User: What are we starting from?

Reply: A nanobody modelled against the gliding motility protein GldC from Bacteroidota, possibly just one domain of it.

Target: MWFTVKIQAFSQGTRLCTIKDWLNSCQIYLIPMAKKSQIHIDIELGEDQIPDTISWHATDSTASEPQTSKALMLSLWDPHYRETMRIDLWTREMTLEEMNVFMFQTFMTMADTYKKANNDEKLAASIRDFAVSFGEKTQVIKKT

Starting nanobody: EVQLVESGGGLVQAGGSLRLSCVASGIEVDTLYVAWYRQPPGNERDWVATIFGSRTYYADSVKGRFTVSRDNAKNTLYLQMNSLEPEDTATYYCWDRLFGIWGQGTLVTVSS

A model of the two together, with the target as the first chain:
């Protein structure tokens, strides 16, 4: 399960872009009001400090109830220090096969994000080419 | 290579039902981000339905009548179409966001 946060032009309130927005069927509903959007992530740790459970929900999500997840990759840009803060977690139950799929999907969609953000199709295509190579080497893409 | 192949189109009377299939090859279908689109005669392609994980999403024009689903064992995405109307006449396409791949399409004709 995943979502994409789309930051509007910072005029009057913002809201999360729905999952279908990046499937080329985005329906942007602008709500012109000052409203706080929140994402809540709860991580239950085992005795060994390894995550047993990751659950999350967002106030603007189309989901009516908290969702469970086996992995989390969070990247936060600190504009003061010009530094990317990363929180990468996965639960005890995450398998190698699941990690490969998760990483493959992440790389493929990061290429789309770069294209949307920088409008540089050539470099975005290079990121996608790496992602496909990763998928082939890990057998997420079944080579025949 | 990753491919999508649609089937199940045909001629059906208004009020009838039809189930479309989209078979994925080269990758497990639950790895892809697949959706259904349709192109009415002489018009552009319109989004119909999306499945993402356990969640489904529908265009307003098909809500309550169409159901998208996935069978991972058969590597297949389905579109169950009920209460069909003449306006549903279109070529139906399966599409994947990750690769930007379309299937060849399957024609659905709804007669009055």
């Amino acid at each position: 399960m995943w979502f994409t946060v789309k930051i509007q032009a910072f005029s009057q309130g913002t809201r999360l872009c729905t999952i279908k927005d990046w499937l080329n069927s985005c329906q942007i509903y602008l709500i012109p009001m000052a409203k706080k959007s929140q994402i809540h992530i709860d991580i239950e740790l085992g005795e060994d400090q390894i995550p047993d459970t990751i659950s999350w929900h967002a106030t603007d999500s189309t989901a009516s109830e908290p969702q469970t997840s086996k992995a989390l990759m969070l990247s936060l840009w600190d504009p003061h220090y010009r530094e990317t803060m990363r929180i990468d977690l996965w639960t005890r139950e995450m398998t190698l096969e699941e990690m490969n799929v998760f990483m493959f999907q992440t790389f493929m969609t990061m290429a789309d994000t770069y294209k949307k953000a920088n409008n540089d199709e050539k470099l975005a295509a290079s990121i996608r080419d790496f992602a496909v190579s990763f998928g082939e080497k890990t057998q997420v893409i079944k080579k025949t | 290579e990753v491919q999508l192949v649609e089937s199940g189109g045909g001629l059906v009377q208004a009020g009838g039902s039809l189930r479309l299939s989209c078979v994925a090859s080269g990758i497990e279908v639950d790895t892809l981000y697949v959706a259904w689109y349709r192109q009415p005669p002489g018009n552009e392609r319109d989004w119909v339905a999306t499945i993402f994980g356990s969640r489904t999403y529908y265009a307003d024009s098909v809500k309550g009548r169409f159901t998208v689903s996935r069978d991972n064992a058969k590597n297949t995405l389905y579109l169950q179409m009920n209460s069909l109307e003449p306006e549903d006449t279109a070529t139906y396409y399966c599409w994947d966001r990750l690769f930007g791949i379309w299937g060849q399409g399957t024609l659905v004709t709804v007669s009055s």

Numbering is sequential along each chain. All structures and binding changes here are computed, not measured.

In CDR1, G26 and E28 meet target K142, while I27, T31 and Y33 lie against a patch including target V101, F104 and Q105. CDR2's R55 reaches target Q67. In CDR3, R97 pairs with target D112, and L98 and F99 rest on target M108.

User: The first candidate is R55->G/R97->L. R55 hydrogen-bonds to target Q67, and R97 forms that salt bridge, though near the like-charged target K116. Is weaker binding predicted?

Reply: Yes, much weaker binding is predicted, with no reliable pose. Neither replacement keeps arginine's polar reach, which may matter, but their effects cannot be separated.

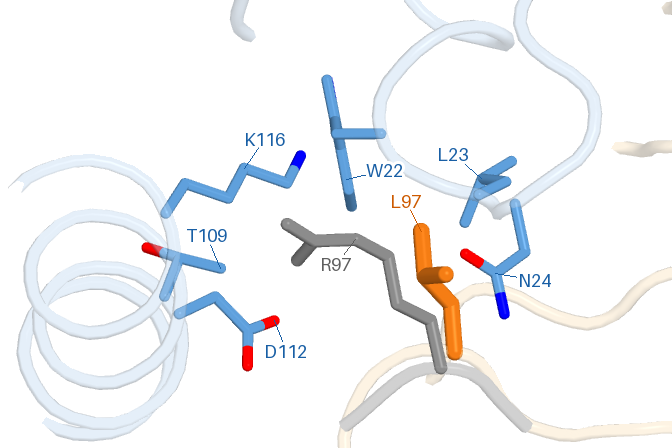
R97->L overlaid on the earlier pose near target D112 and K116, with the old side chain gray, the new orange and target residues blue. Each close-up shows one of several predicted models, with close polar atoms joined by dashes; the discussion ignores those that don't recur across predictions.

User: T31 touches target V101 and F104, its backbone bonding to Q105, and R97 pairs with target D112. Does T31->F/R97->V cost us anything?

Reply: Yes, a large loss is predicted, and the placement is uncertain. Phenylalanine may crowd threonine's niche, though removing the charge at 97 could also be responsible.

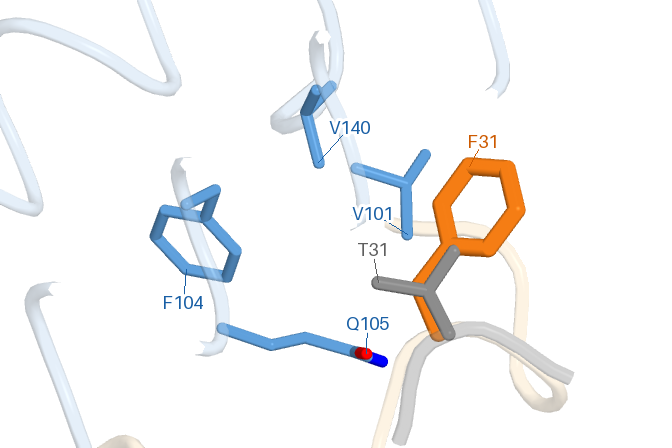
T31->F beside target V101, F104 and Q105.

User: In CDR2, T50 and F52 make no stable contact, while R55 holds target Q67. Is T50->I/F52->L/R55->I predicted to be stronger or weaker?

Reply: Far weaker, by prediction, with no dependable pose. Three aliphatic replacements might disturb the loop, but the contacts don't settle it.

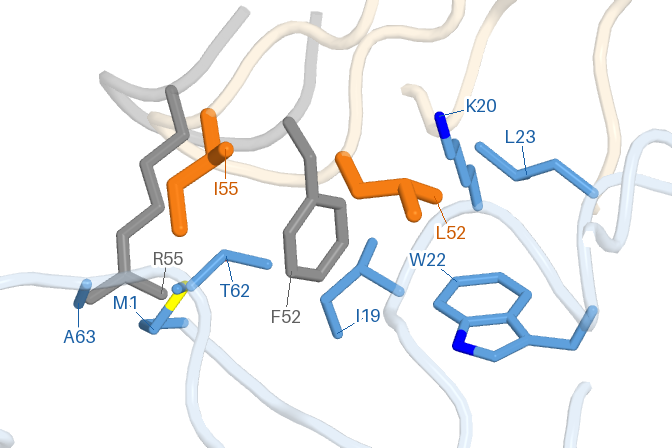
F52->L/R55->I overlaid on the earlier pose near target I19, W22 and A63.

User: E28 salt-bridges target K142, T31 sits on target V101 and F104, and F52 has no regular partner. Is E28->S/T31->L/F52->Y expected to make a better or worse binder?

Reply: A much worse one is expected, and it cannot be placed confidently. Serine gives up the charge pair, and leucine may fit poorly at 31.

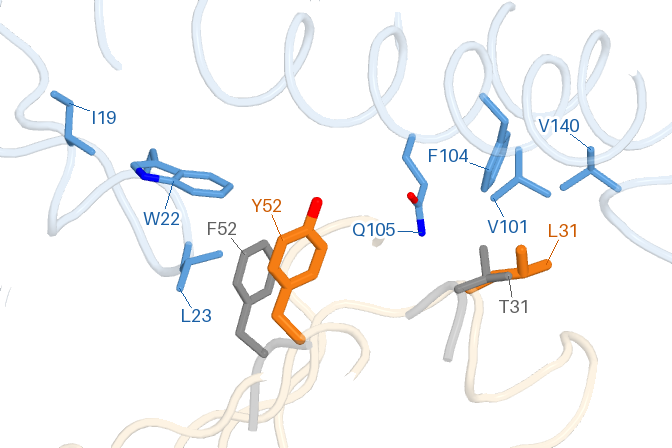
T31->L/F52->Y with target I19, V101 and F104.

User: R55->G/W95->L changes the partner of target Q67 and a CDR3 tryptophan without steady contact. Is weaker binding expected?

Reply: Yes, far weaker binding is expected, and no convincing pose emerges. Tryptophan might support the loop from within, or glycine might loosen CDR2.

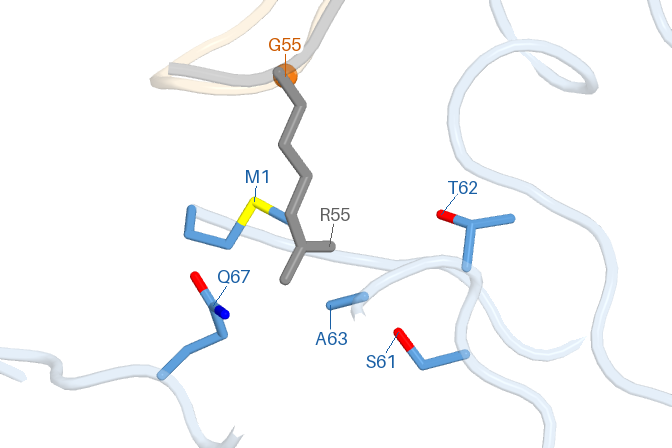
R55->G overlaid on the earlier pose near target A63 and Q67.

User: G26 bonds backbone to backbone with target K142, and T31 touches target V101, F104 and Q105. Does G26->R/T31->V cost anything?

Reply: No, it is predicted to gain binding, and becomes the current lead. R26 keeps its bond, adds another to target K142's backbone, and lies against target I141 and T144. V31 keeps threonine's contacts and adds target V140, while R55 stops resting on target Q67. Valine replaces a hydroxyl with a methyl, plausibly suiting this hydrophobic patch, though either change could supply the gain.

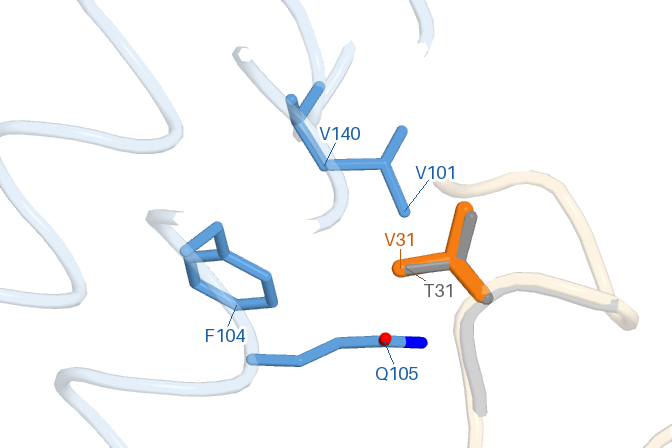
T31->V among target V101, F104, Q105 and V140.

User: In this lead, A35 has no steady partner, F52 rests on target M1 and I19, and Y57 grazes target K20. Is A35->M/F52->A/Y57->F modelled as stronger or weaker?

Reply: Neither; predicted binding is comparable, so the lead stays. The pose shifts and none of the new residues holds a contact, suggesting those CDR2 contacts are dispensable.

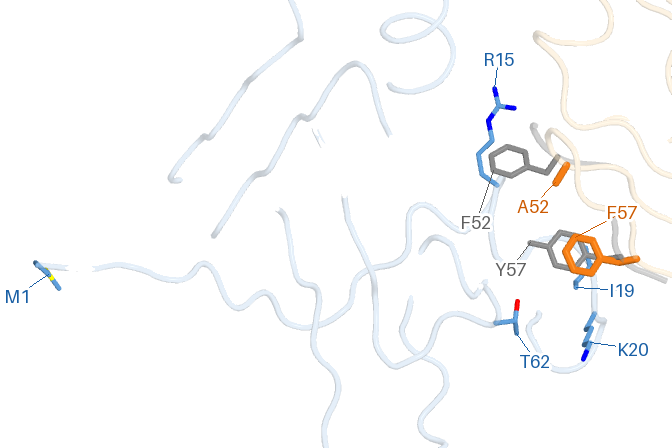
Y57->F/F52->A near target M1, I19 and K20.

User: R26 lies along target I141, K142 and T144, Y33 touches target Q105, and L98 touches target M108. Is R26->K/Y33->K/L98->D better or worse?

Reply: Much worse in the prediction, with no trustworthy pose. Putting charges where a ring and a leucine cover the target helix is probably costly.

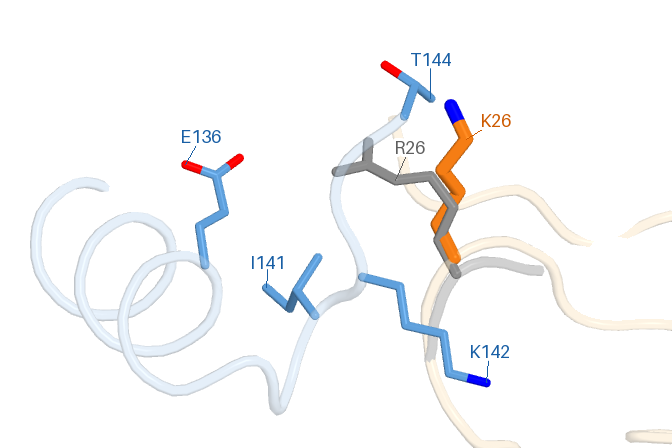
R26->K near target I141, K142 and T144.

User: R26->K/Y33->R changes those same partners of target K142 and Q105, leaving L98 alone. Is weaker binding predicted here?

Reply: Yes, weaker binding is predicted. K26 keeps the backbone bond and target T144 but loses I141 and the second bond, while R33 has no stable contact. Positive charge alone seems insufficient to replace arginine, though losing tyrosine may contribute.

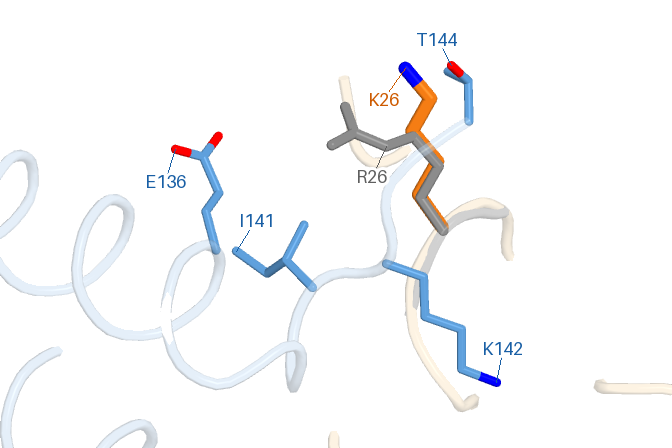
R26->K beside target I141, K142 and T144.

User: Does R26->G/Y33->N/Y57->K cost anything, given their respective contacts with the target's tail, Q105 and, faintly, K20?

Reply: Yes, a large computed loss. The pose moves, G26 retains only the backbone bond to target K142, and N33 and K57 find no lasting partner. Reduced packing around CDR1 is a likely cause.

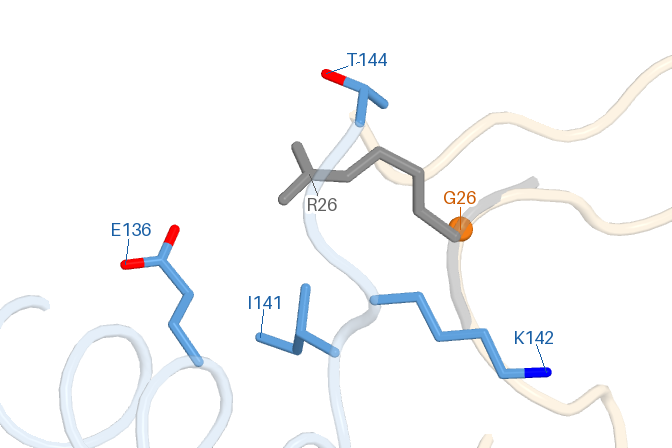
R26->G beside target I141, K142 and T144.

User: R26 holds the target's tail, R97 now just sits near target K116, and L98 covers target M108. Is R26->A/R97->L/L98->H expected to be stronger or weaker?

Reply: Far weaker is the prediction, without a reliable pose. Alanine cannot reach along the tail, and polar histidine may suit methionine less than leucine does.

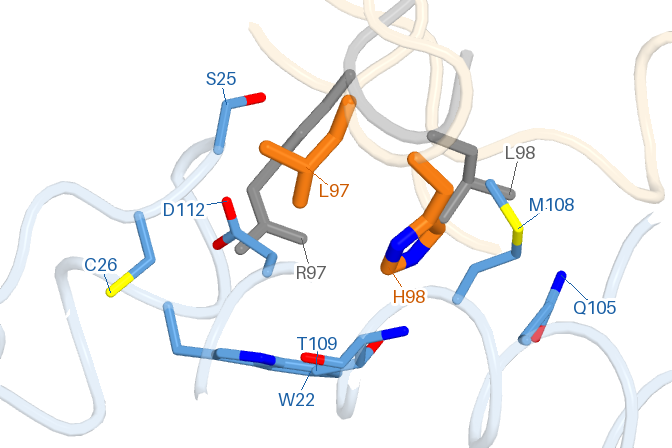
L98->H/R97->L near target M108, T109 and D112.

User: D30 brushes target Q105, R55 now touches target A63, and F99 nestles against target F104, M108 and I141. Is D30->S/R55->K/F99->G better or worse?

Reply: A much worse binder is expected, with uncertain placement. Removing the ring from that hydrophobic cluster is the likeliest explanation, although it isn't tested alone.

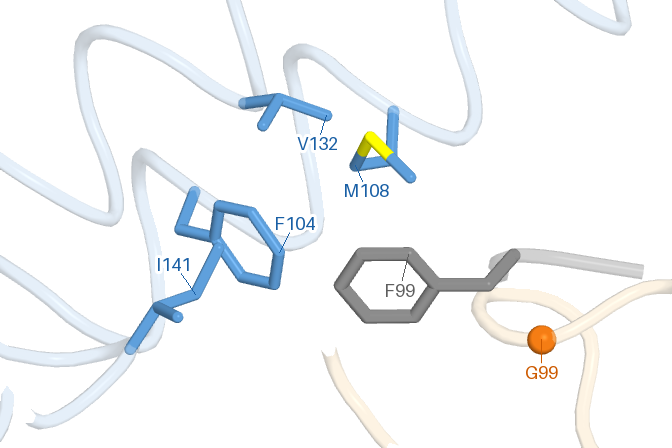
F99->G overlaid on the earlier pose near target F104, M108 and I141.

User: F52 touches target M1 and I19, while T56 and G100 have no steady contacts. Is weaker binding expected from F52->H/T56->I/G100->H?

Reply: No, better binding is expected, and this becomes the current lead. The pose shifts, H52 and I56 hold no contacts, and H100 hydrogen-bonds to target D112 and R128. Histidine can both donate and accept hydrogen bonds, which may suit this charged edge, but the gain belongs to the three changes together.

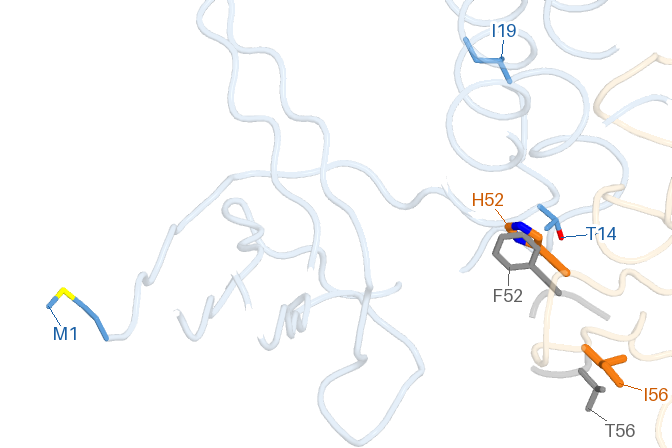
F52->H/T56->I near target M1, T14 and I19.

User: I27 packs against target F104 and V140. L98 touches target M108, its backbone bonding to R128. Does I27->L/L98->G cost anything?

Reply: Yes, predicted binding falls sharply and no pose is convincing. Glycine probably leaves the helix uncovered, and leucine's different branching may also matter at 27.

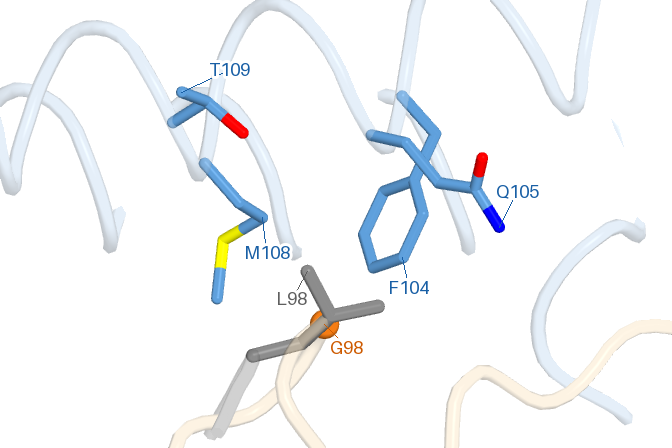
L98->G beside target F104, Q105 and M108.

User: Here R26 has only its backbone bond to target K142, V31 meets target V101, F104 and Q105, and R97 skims target T109 and D112. Is R26->G/V31->I/R97->K predicted to be stronger or weaker?

Reply: Weaker, as modelled. The pose shifts, G26 keeps the bond, I31 adds target V140, and K97 salt-bridges target D112. Those contacts don't explain the decline.

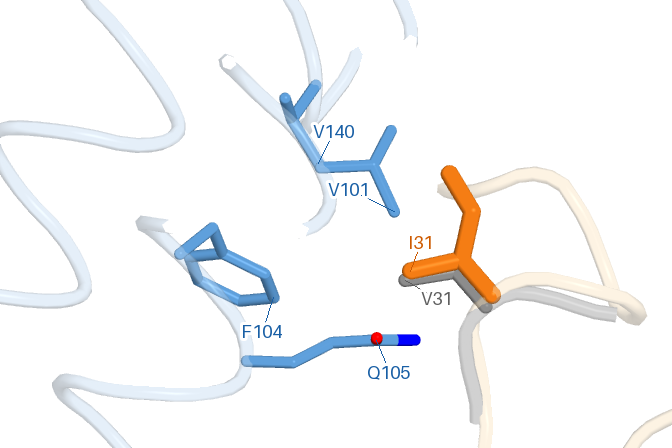
V31->I among target V101, F104, Q105 and V140.

User: V34 and S54 lack steady contacts, and R55 again bonds to target Q67. Is V34->L/S54->G/R55->E better or worse?

Reply: A better binder is predicted, making it the current lead. None of the new residues holds a target contact. Elsewhere, T50 hydrogen-bonds to target W22, both T50 and W95 pack against it, and I27 loses target V140. The benefit may be indirect, through how the nanobody settles onto that tryptophan.

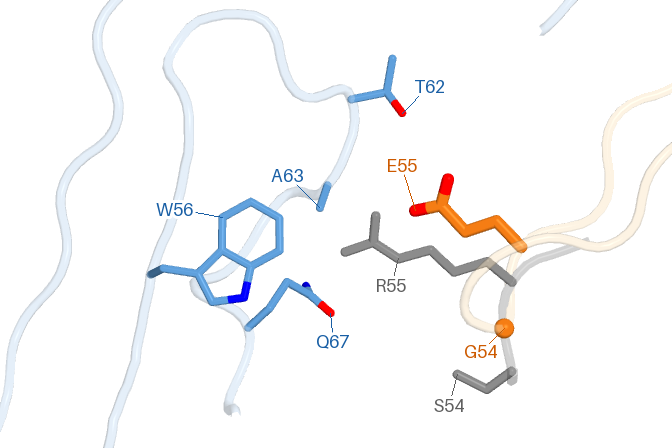
R55->E/S54->G near target T62, A63 and Q67.

User: R26 now salt-bridges target E136 besides holding I141 and K142, and V31 meets target V101, F104 and Q105. Is weaker binding predicted for R26->G/V31->T?

Reply: Yes, far weaker binding is predicted. G26 keeps only the backbone bond, T31 loses target V101, and T50, W95 and R97 lose contacts with target W22. The two CDR1 residues together appear to steady the wider interface.

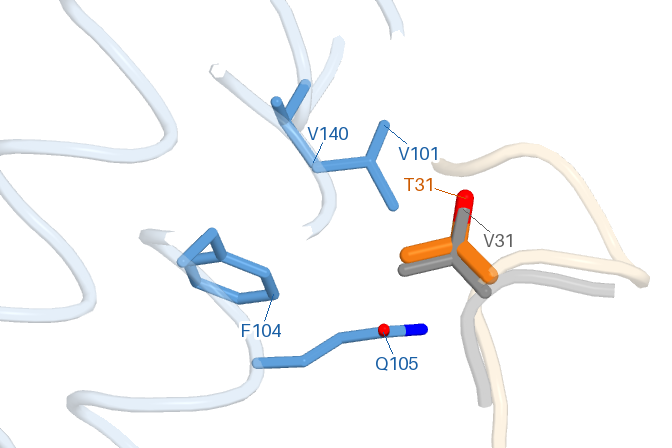
V31->T beside target V101, F104 and Q105.

User: Which design comes out best?

Reply: The one carrying G26->R/T31->V/V34->L/F52->H/S54->G/R55->E/T56->I/G100->H. It is predicted to bind far better than the start, with moderate confidence in its interface.

Final nanobody: EVQLVESGGGLVQAGGSLRLSCVASRIEVDVLYLAWYRQPPGNERDWVATIHGGEIYYADSVKGRFTVSRDNAKNTLYLQMNSLEPEDTATYYCWDRLFHIWGQGTLVTVSS

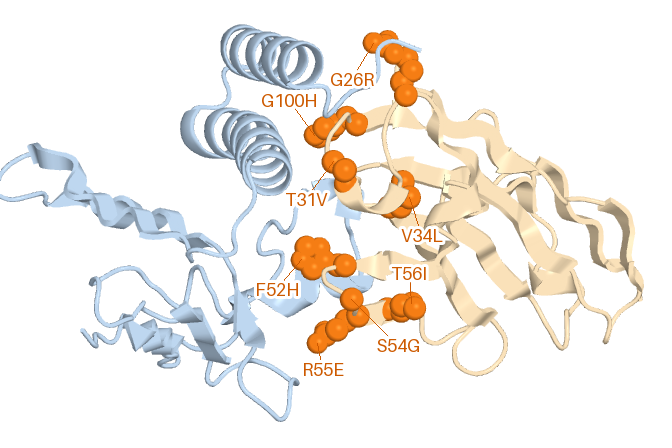
The final complex, with the target pale blue, the nanobody pale orange and side chains that differ from the start as orange spheres.

User: What does this target want from a binder?

Reply: The predictions favor hydrophobic cover of the helix bearing target V101, F104, Q105 and M108, supplied by I27, a compact V31, aromatic Y33, L98 and F99. At the edges, they favor arginine at 26, reaching target E136 and the K142 backbone, and a hydrogen-bonding histidine at 100 beside target D112. T50, W95 and R97 gather around target W22, with framework Y37 on target L23. Positions 52 and 57 seem more tolerant, and the bond to target Q67 appears unnecessary.

They disfavor replacing R26 or R97, enlarging V31, putting charged or small polar residues at 33, and making 98 polar or either 98 or 99 glycine. Every candidate combines changes, so these preferences for single positions remain inferences.